The target is a glutathione-dependent peroxiredoxin from Gammaproteobacteria: MTININDQFPSVTVTVIANGEIGTKESVDLLKDKKFLLVGVPGAFTPTCHGSHLPGYVENLSKFNKKDLNVIFISVNDPFVIQAWADASNANDIIMIADGNCNLTNELGLKMDGSAFGLGDRCKRFAMLIEDGKVTSIDIEEPGALEVSSAQYQLAKI

The starting design is a helical minibinder of 87 residues: SRELKRQALDIFASVNPDFLNDPEASRNHQASRALEQVEKARPKTEEEFEAFAKKAVDVWVEFTRFTKAELHEVFRRVWEAVKAANN

Predicted structure:
């Protein structure tokens, strides 16, 4: 069941990559007191994610920060892959969640089936606004689209 | 087979020549997976092919440089090649 607008964000332990460090946090502690834009992608280094989606947020990160909106990326990858992806993309200033066991993705109801391409369970492409732990907006892409979750679209919305 | 894989690689490149800019490992993966998907599904009618293609395209569009229309064309031509090889 997909998470709804006005729901509290699930309380789960997450693996976080920030400032070149891998750590664990409770989602409640990560997401309290501030506004976050959680951006979900099907996988680090996959064509759209690597070529367009993440670069759009890197290029516009200062604009999000000026609006007090903290960008977080999430994908179903292990933290070593995520750290390498952040390095390769010059994205070390973006907080990333390595949801390698798919636990948070499952809690959100945003899983996609990548098994036909050899990827197993993955995360749908989406953008979700979270204000002090409460979900206030959800934009989920149709398969293959990069429109409503893009940096440009999200900037225009806020 | 090696010949079917070569044909699949040629089909991908014919449908979208930018495919040749993908790394060799990625090109080989896509060709092998496309053949595997078609051989597993074994569509026998146009209706069966269209049902198969719709499902496959919605997954593959997330992970390749191809559009849905391009992927549909790739799967059709791979299907035709597999059928021809069985004769």
């Amino acid at each position: 069941m997909t998470i709804n607008i006005n729901d509290q964000f699930p309380s789960v332990t997450v693996t976080v990559i920030a400032n070149g460090e891998i750590g664990t946090k409770e989602s409640v502690d990560l997401l309290k007191d501030k506004k976050f834009l959680l951006v979900g992608v099907p996988g680090a280094f996959t064509p759209t994610c690597h070529g367009s989606h993440l670069p759009g947020y890197v290029e516009n990160l200062s604009k999000f920060n000026k609006k007090d909106l903290n960008v977080i990326f999430i994908s179903v990858n292990d933290p070593f892959v995520i750290q390498a992806w952040a390095d390769a993309s010059n994205a070390n200033d973006i907080i990333m969640i390595a949801d390698g066991n798919c636990n948070l993705t499952n809690e959100l109801g945003l899983k996609m089936d990548g098994s036909a391409f050899g990827l197993g369970d993955r995360c749908k492409r989406f953008a979700m606004l979270i204000e002090d732990g409460k979900v206030t907006s959800i934009d989920i892409e149709e398969p293959g689209a990069l429109e409503v979750s893009s940096a440009q679209y999200q900037l225009a919305k806020i | 087979s090696r010949e079917l894989k070569r044909q699949a690689l040629d089909i991908f490149a014919s449908v979208n020549p930018d495919f040749l800019n993908d790394p060799e490992a990625s090109r080989n993966h896509q060709a092998s997976r496309a053949l595997e998907q078609v051989e597993k599904a074994r569509p026998k009618t146009e209706e069966e092919f269209e049902a198969f293609a719709k499902k496959a395209v919605d997954v593959w569009v997330e992970f390749t440089r191809f559009t849905k229309a391009e992927l549909h064309e790739v799967f059709r031509r791979v299907w035709e090649a597999v059928k021809a090889a069985n004769n």

The site has two neighboring parts. One is a largely nonpolar stretch of the target from Met112 to Leu119, including Ser115, Ala116 and Phe117, with Pro42, Thr46 and Pro47 nearby. The other is formed by the target's Arg125 and the loop holding Pro143 and Gly144. The binder meets them mainly with its third and fourth helices.

All structures and outcomes here are computed, and none has been confirmed by experiment. Each variant is built on and compared with the parent, the best design up to that point.

The first variant carries H29Y, on the binder's third helix, and its predicted binding is much stronger. His29 lies against the target's Phe117 and hydrogen bonds to that residue's backbone, and Tyr29 does both as well. Since the partners are unchanged, they do not explain the gain, though the larger, less polar ring may cover Phe117 better. This variant becomes the parent.

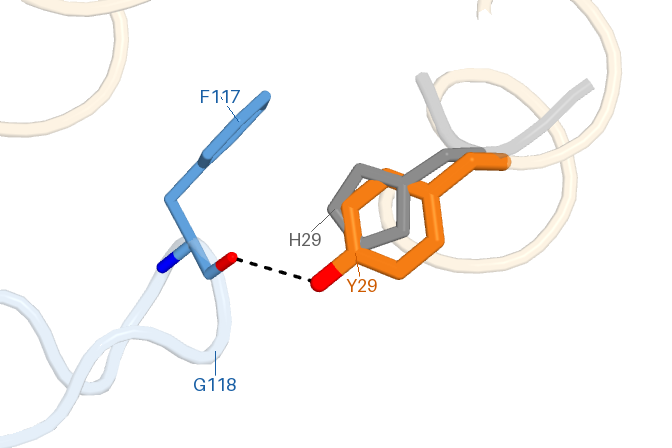
H29Y beside the target's Phe117 and Gly118, with the old side chain in gray, the new one in orange and target residues in blue. Dashes in these pictures mark polar contacts in a single prediction; only those that persist from model to model count as bonds in the text.

R33D, one turn along the same helix, is expected to give a far weaker binder. In the parent, Arg33 hydrogen bonds to the backbone of the target's Ser115 and Ala116. With aspartate there, the binder has no reliable placement on the target. Arginine is a long hydrogen bond donor, well suited to backbone carbonyls, whereas aspartate is short and negative and probably cannot replace it. Arg33 stays.

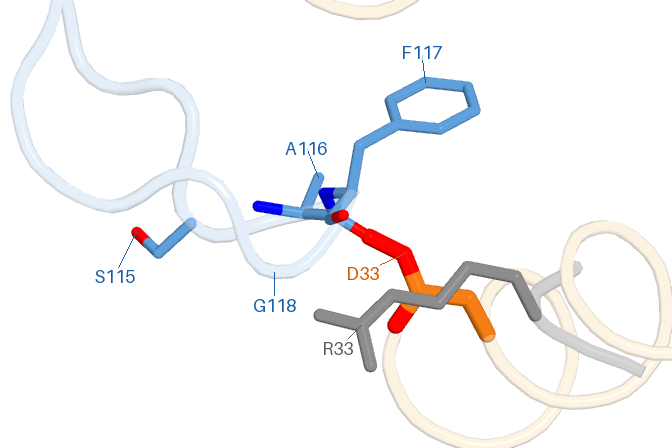
R33D with the target's Ser115, Ala116, Phe117 and Gly118.

On the fourth helix, F63G is inferior by the score. The binder's Phe63 nestles among the target's Pro42, Thr46, Met112, Phe117 and Leu119, while glycine only grazes Pro47 and Phe117. New contacts from the binder's Val59 to Phe117 and from its Glu62 to Pro42 do not make up the difference. Removing the ring likely leaves a hydrophobic hollow empty, and glycine may also loosen the helix. The parent keeps Phe63.

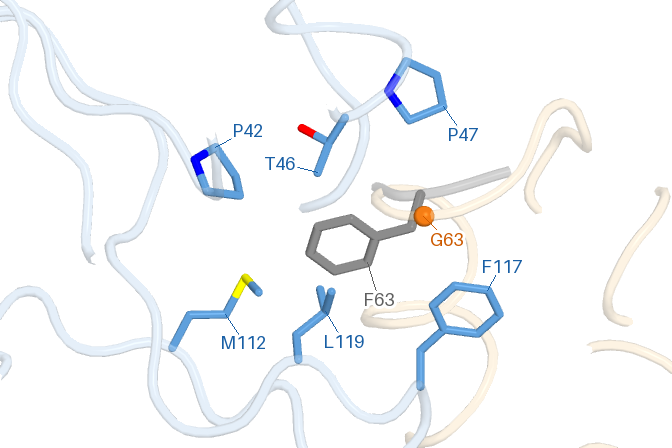
F63G among the target's Pro42, Thr46, Pro47, Met112, Phe117 and Leu119.

Together, Y29F, K55Y and F63W are predicted to destabilize the complex severely. No trustworthy arrangement emerges, so only the parent's contacts can guide us. The binder loses the hydroxyl of Tyr29 beside the target's Phe117 and puts a bulkier ring where Phe63 fits. Lys55 has no lasting contact to lose. A lost hydrogen bond or crowding could be responsible, but the edits cannot be judged separately, and all are dropped.

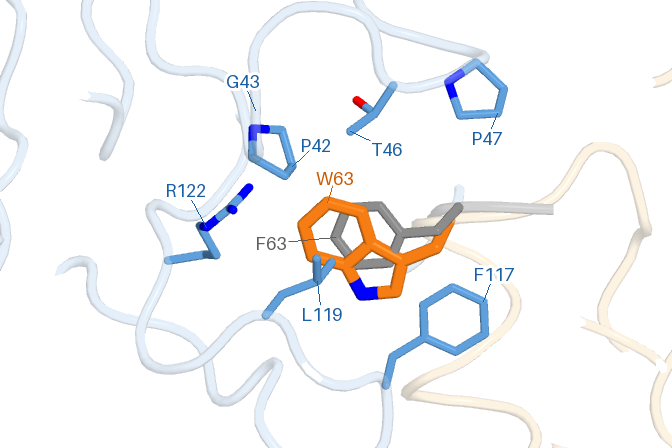
F63W with the target's Pro42, Gly43, Thr46, Pro47, Phe117, Leu119 and Arg122.

The next variant combines Q30Y, D58Q and K68R, and predicted binding is much weaker. In the parent, Gln30 rests on the target's Phe117, while Asp58 and the fifth helix's Lys68 flank Pro143, with the lysine also hydrogen bonding to its backbone. The variant's position on the target is uncertain. Because it alters both parts of the site at once, the loss cannot be traced to either, and the parent stands.

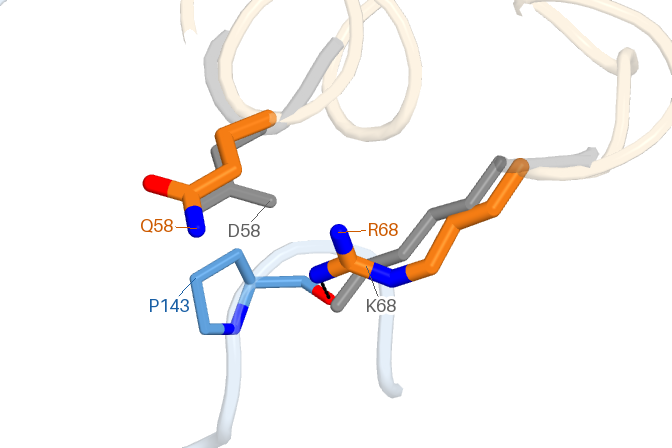
K68R and D58Q around the target's Pro143.

W60F, in the fourth helix, is superior by the score. The parent's Trp60 sits against the target's Ala116 and Phe117 and hydrogen bonds to the Ala116 backbone. Phenylalanine gives up that bond but still touches both residues. The smaller ring may settle more easily into this space, which suggests that fit matters more here than the polar contact. Phe60 is carried forward in the new parent.

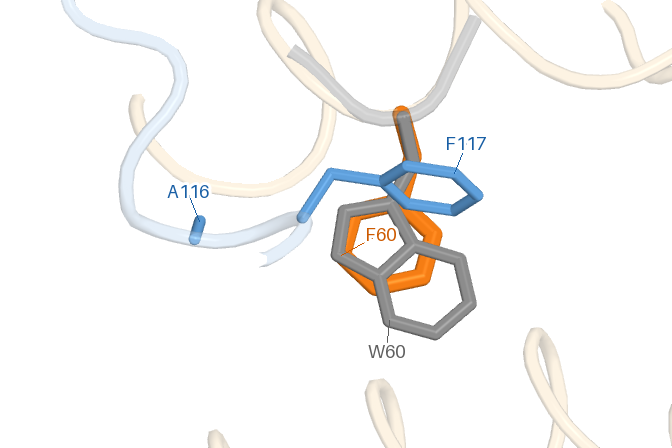
W60F against the target's Ala116 and Phe117.

With A56M, predicted binding is essentially unchanged. Ala56, a turn earlier on the fourth helix, makes no consistent contact with the target, while the longer methionine reaches its Ala116. Touching such a small side chain may bury too little surface to matter. The parent keeps alanine.

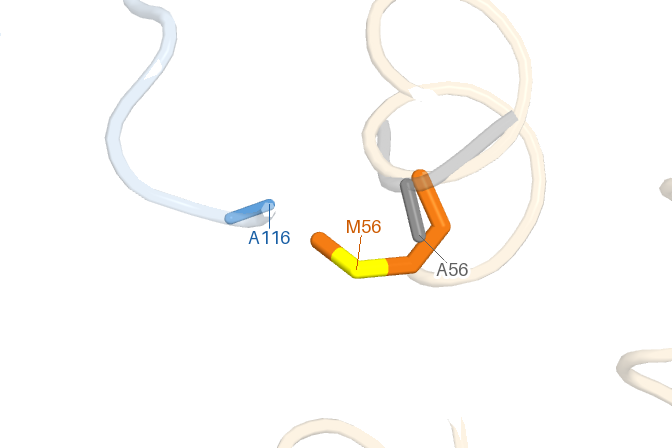
A56M near the target's Ala116.

D22E is about level with the parent by the score. The position lies in a binder loop, and neither aspartate nor glutamate engages the target. Lengthening the side chain by one carbon while keeping its charge is a mild change at such a spot. The edit is not adopted.

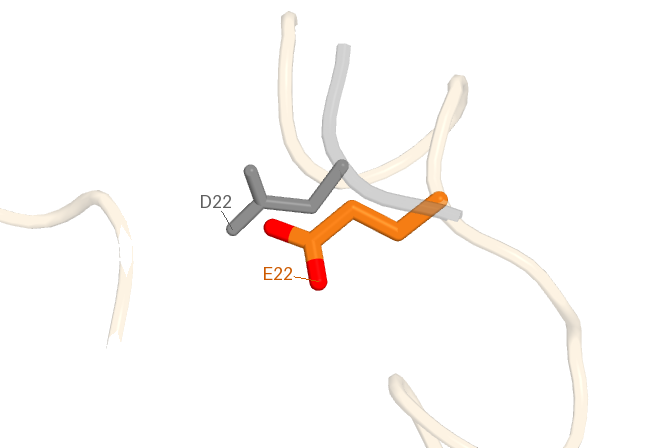
D22E, with no target residue close enough to be drawn.

E39I is predicted neither to stabilize nor to destabilize the complex appreciably. Replacing a charged side chain with a branched hydrophobic one is a large chemical change, but this third-helix position has no steady contact with the target in either form. That probably accounts for the indifference, and Glu39 remains.

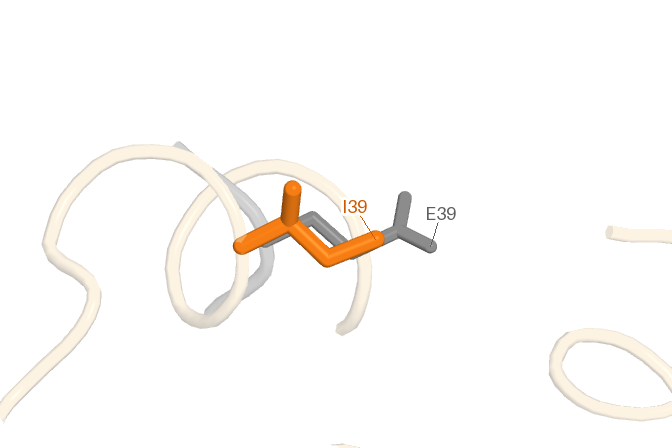
E39I, with no target residue near enough to appear.

A variant with Y29D, R33Y and E62K is far inferior by the score and has no dependable bound structure. In the parent, Tyr29 and Arg33 bracket the target's Phe117 and hydrogen bond to the backbone there. Glu62 forms a salt bridge with the target's Arg125, touches Pro143 and hydrogen bonds to the Gly144 backbone. The edits remove the ring at 29, take away the arginine and set a positive charge opposite Arg125. Any of these could be costly, and none is kept.

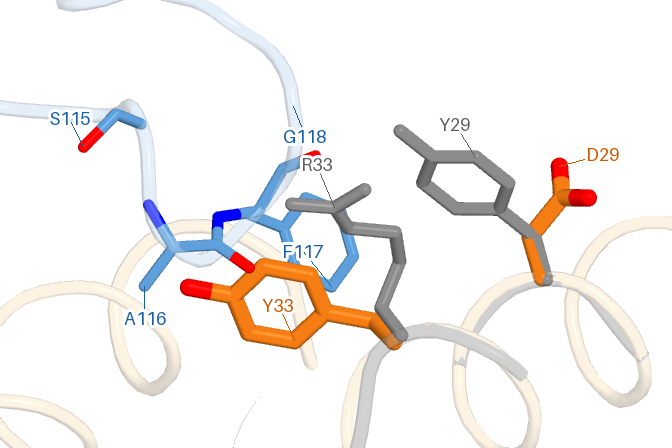
R33Y and Y29D, laid onto the parent's pose, with the target's Ser115, Ala116, Phe117 and Gly118.

R65H is expected to bind about as well as the parent. Arg65, in the binder loop after the fourth helix, has no persistent partner on the target, while histidine leans on its Pro47. As with Met56, an added contact at the rim seems to count for little by itself. The parent retains Arg65.

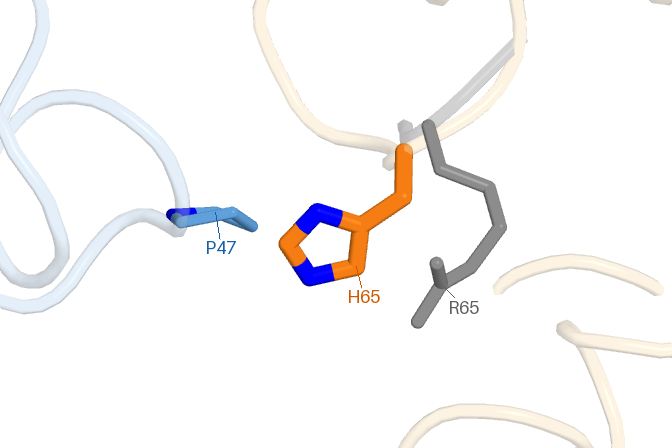
R65H next to the target's Pro47.

Predicted binding is far weaker when Y29D, R33K and F63T are combined. All of the original side chains touch the target's Phe117, and without them the binder cannot be placed with confidence. Lysine keeps arginine's charge but lacks its broad, flat hydrogen bonding group, and aspartate and threonine are small, polar substitutes for aromatic rings. The share of each edit is unknown, so this does not show whether lysine alone would serve at 33. The variant is set aside.

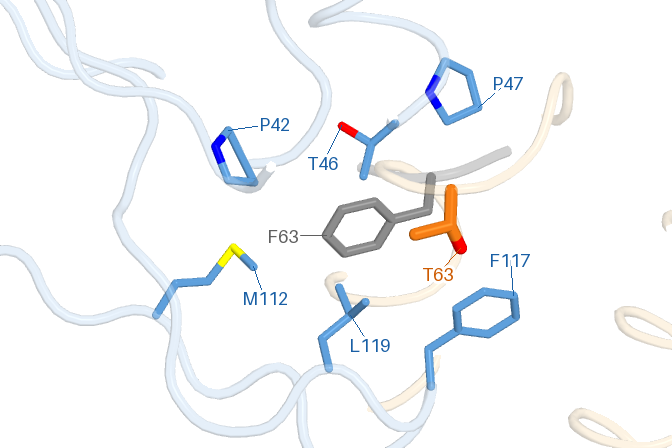
F63T with the target's Pro42, Thr46, Pro47, Met112, Phe117 and Leu119.

R33M, V61I and E62Q together are predicted to destabilize the complex greatly. Met33 still touches the target's Phe117 but lacks arginine's hydrogen bonds to Ser115 and Ala116. Ile61 meets Pro143 and Gly144 just as valine does. Gln62 lies against Met112 and Pro143, without the salt bridge to Arg125 or the hydrogen bond to Gly144. Packing largely survives while polar links disappear, so those links are the likely cause, although no edit is isolated. The parent is unchanged.

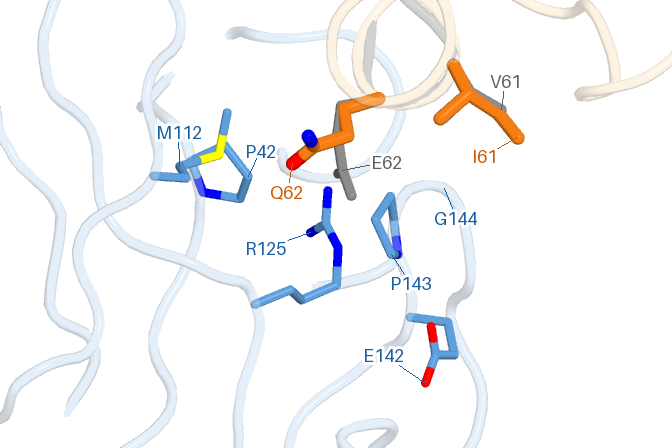
E62Q and V61I with the target's Pro42, Met112, Arg125, Glu142, Pro143 and Gly144.

The combination of Y29F, V59A and F63W is expected to be a much weaker binder, and its placement is unreliable. The parent's Val59 contacts the target's Gly114 and Ala116, and alanine offers less surface for that. The other edits also appeared together with K55Y, with a similar result. This casts suspicion on Phe29, Trp63 or their pairing, without distinguishing among them. None of the edits goes forward.

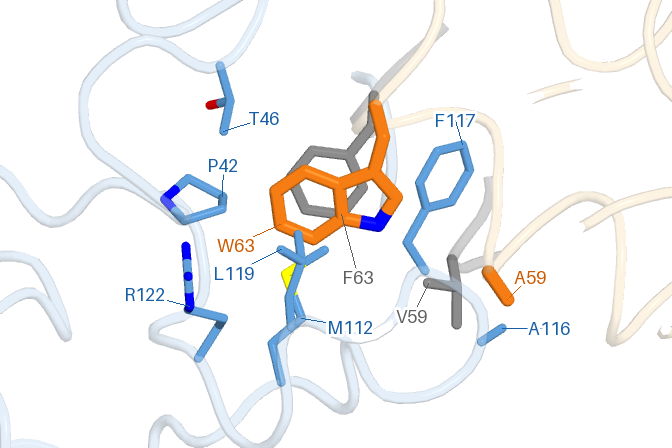
F63W and V59A with the target's Pro42, Thr46, Met112, Ala116, Phe117, Leu119 and Arg122.

With D22E, A34L and A56M, predicted binding is stronger. Met56 reaches the target's Ala116, while positions 22 and 34 have no steady target contact before or after. Elsewhere, the binder's Arg65 gains a contact with Pro47 and its Val59 loses one with Ala116. D22E and A56M each made little difference alone, and A34L is untested alone, so the gain may come from leucine or from the combination. Leucine might firm up the third helix, but the contacts do not settle the matter. All three edits are kept.

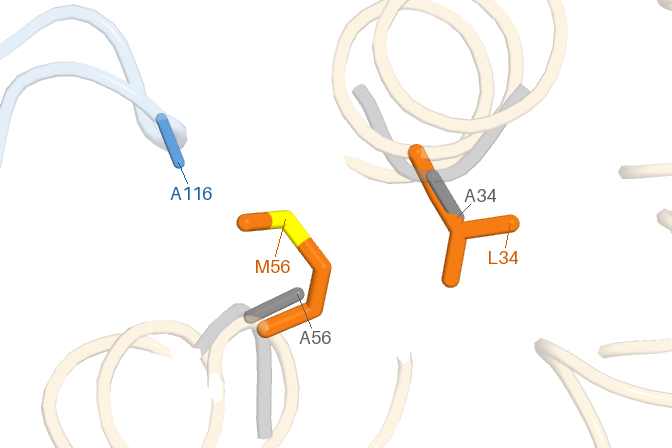
A56M and A34L with the target's Ala116.

This last variant is the best design overall. It carries D22E, H29Y, A34L, A56M and W60F, has a confidently modelled interface and is far superior to the start by the score.

Its sequence is: SRELKRQALDIFASVNPDFLNEPEASRNYQASRLLEQVEKARPKTEEEFEAFAKKMVDVFVEFTRFTKAELHEVFRRVWEAVKAANN

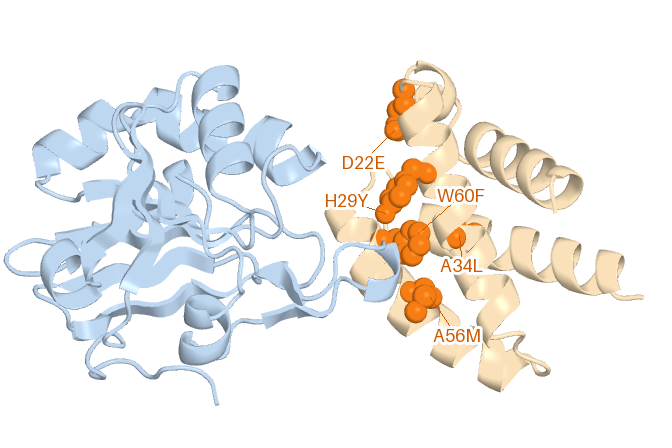
The final complex, with the target in pale blue, the binder in pale orange and side chains that differ from the start as orange spheres.

For this target, the predictions favor a binder that surrounds Phe117 with well-fitted aromatic rings. Tyrosine is preferred to histidine at binder position 29, and phenylalanine to tryptophan at 60. Phenylalanine at 63 occupies the hollow lined by the target's Pro42, Thr46, Met112, Phe117 and Leu119. They also favor polar anchors on both parts of the site: Arg33 for the backbone of Ser115 and Ala116 and, on the evidence of combined edits only, Glu62 for Arg125 and Gly144.

The clearest things to avoid are aspartate at 33 and glycine at 63. Tryptophan at 63, phenylalanine or aspartate at 29 and loss of the acid at 62 are suspect, though each appears only alongside other edits. Binder positions 22, 39, 56 and 65 tolerate the substitutions tried, but an extra contact at the rim is not by itself predicted to strengthen binding.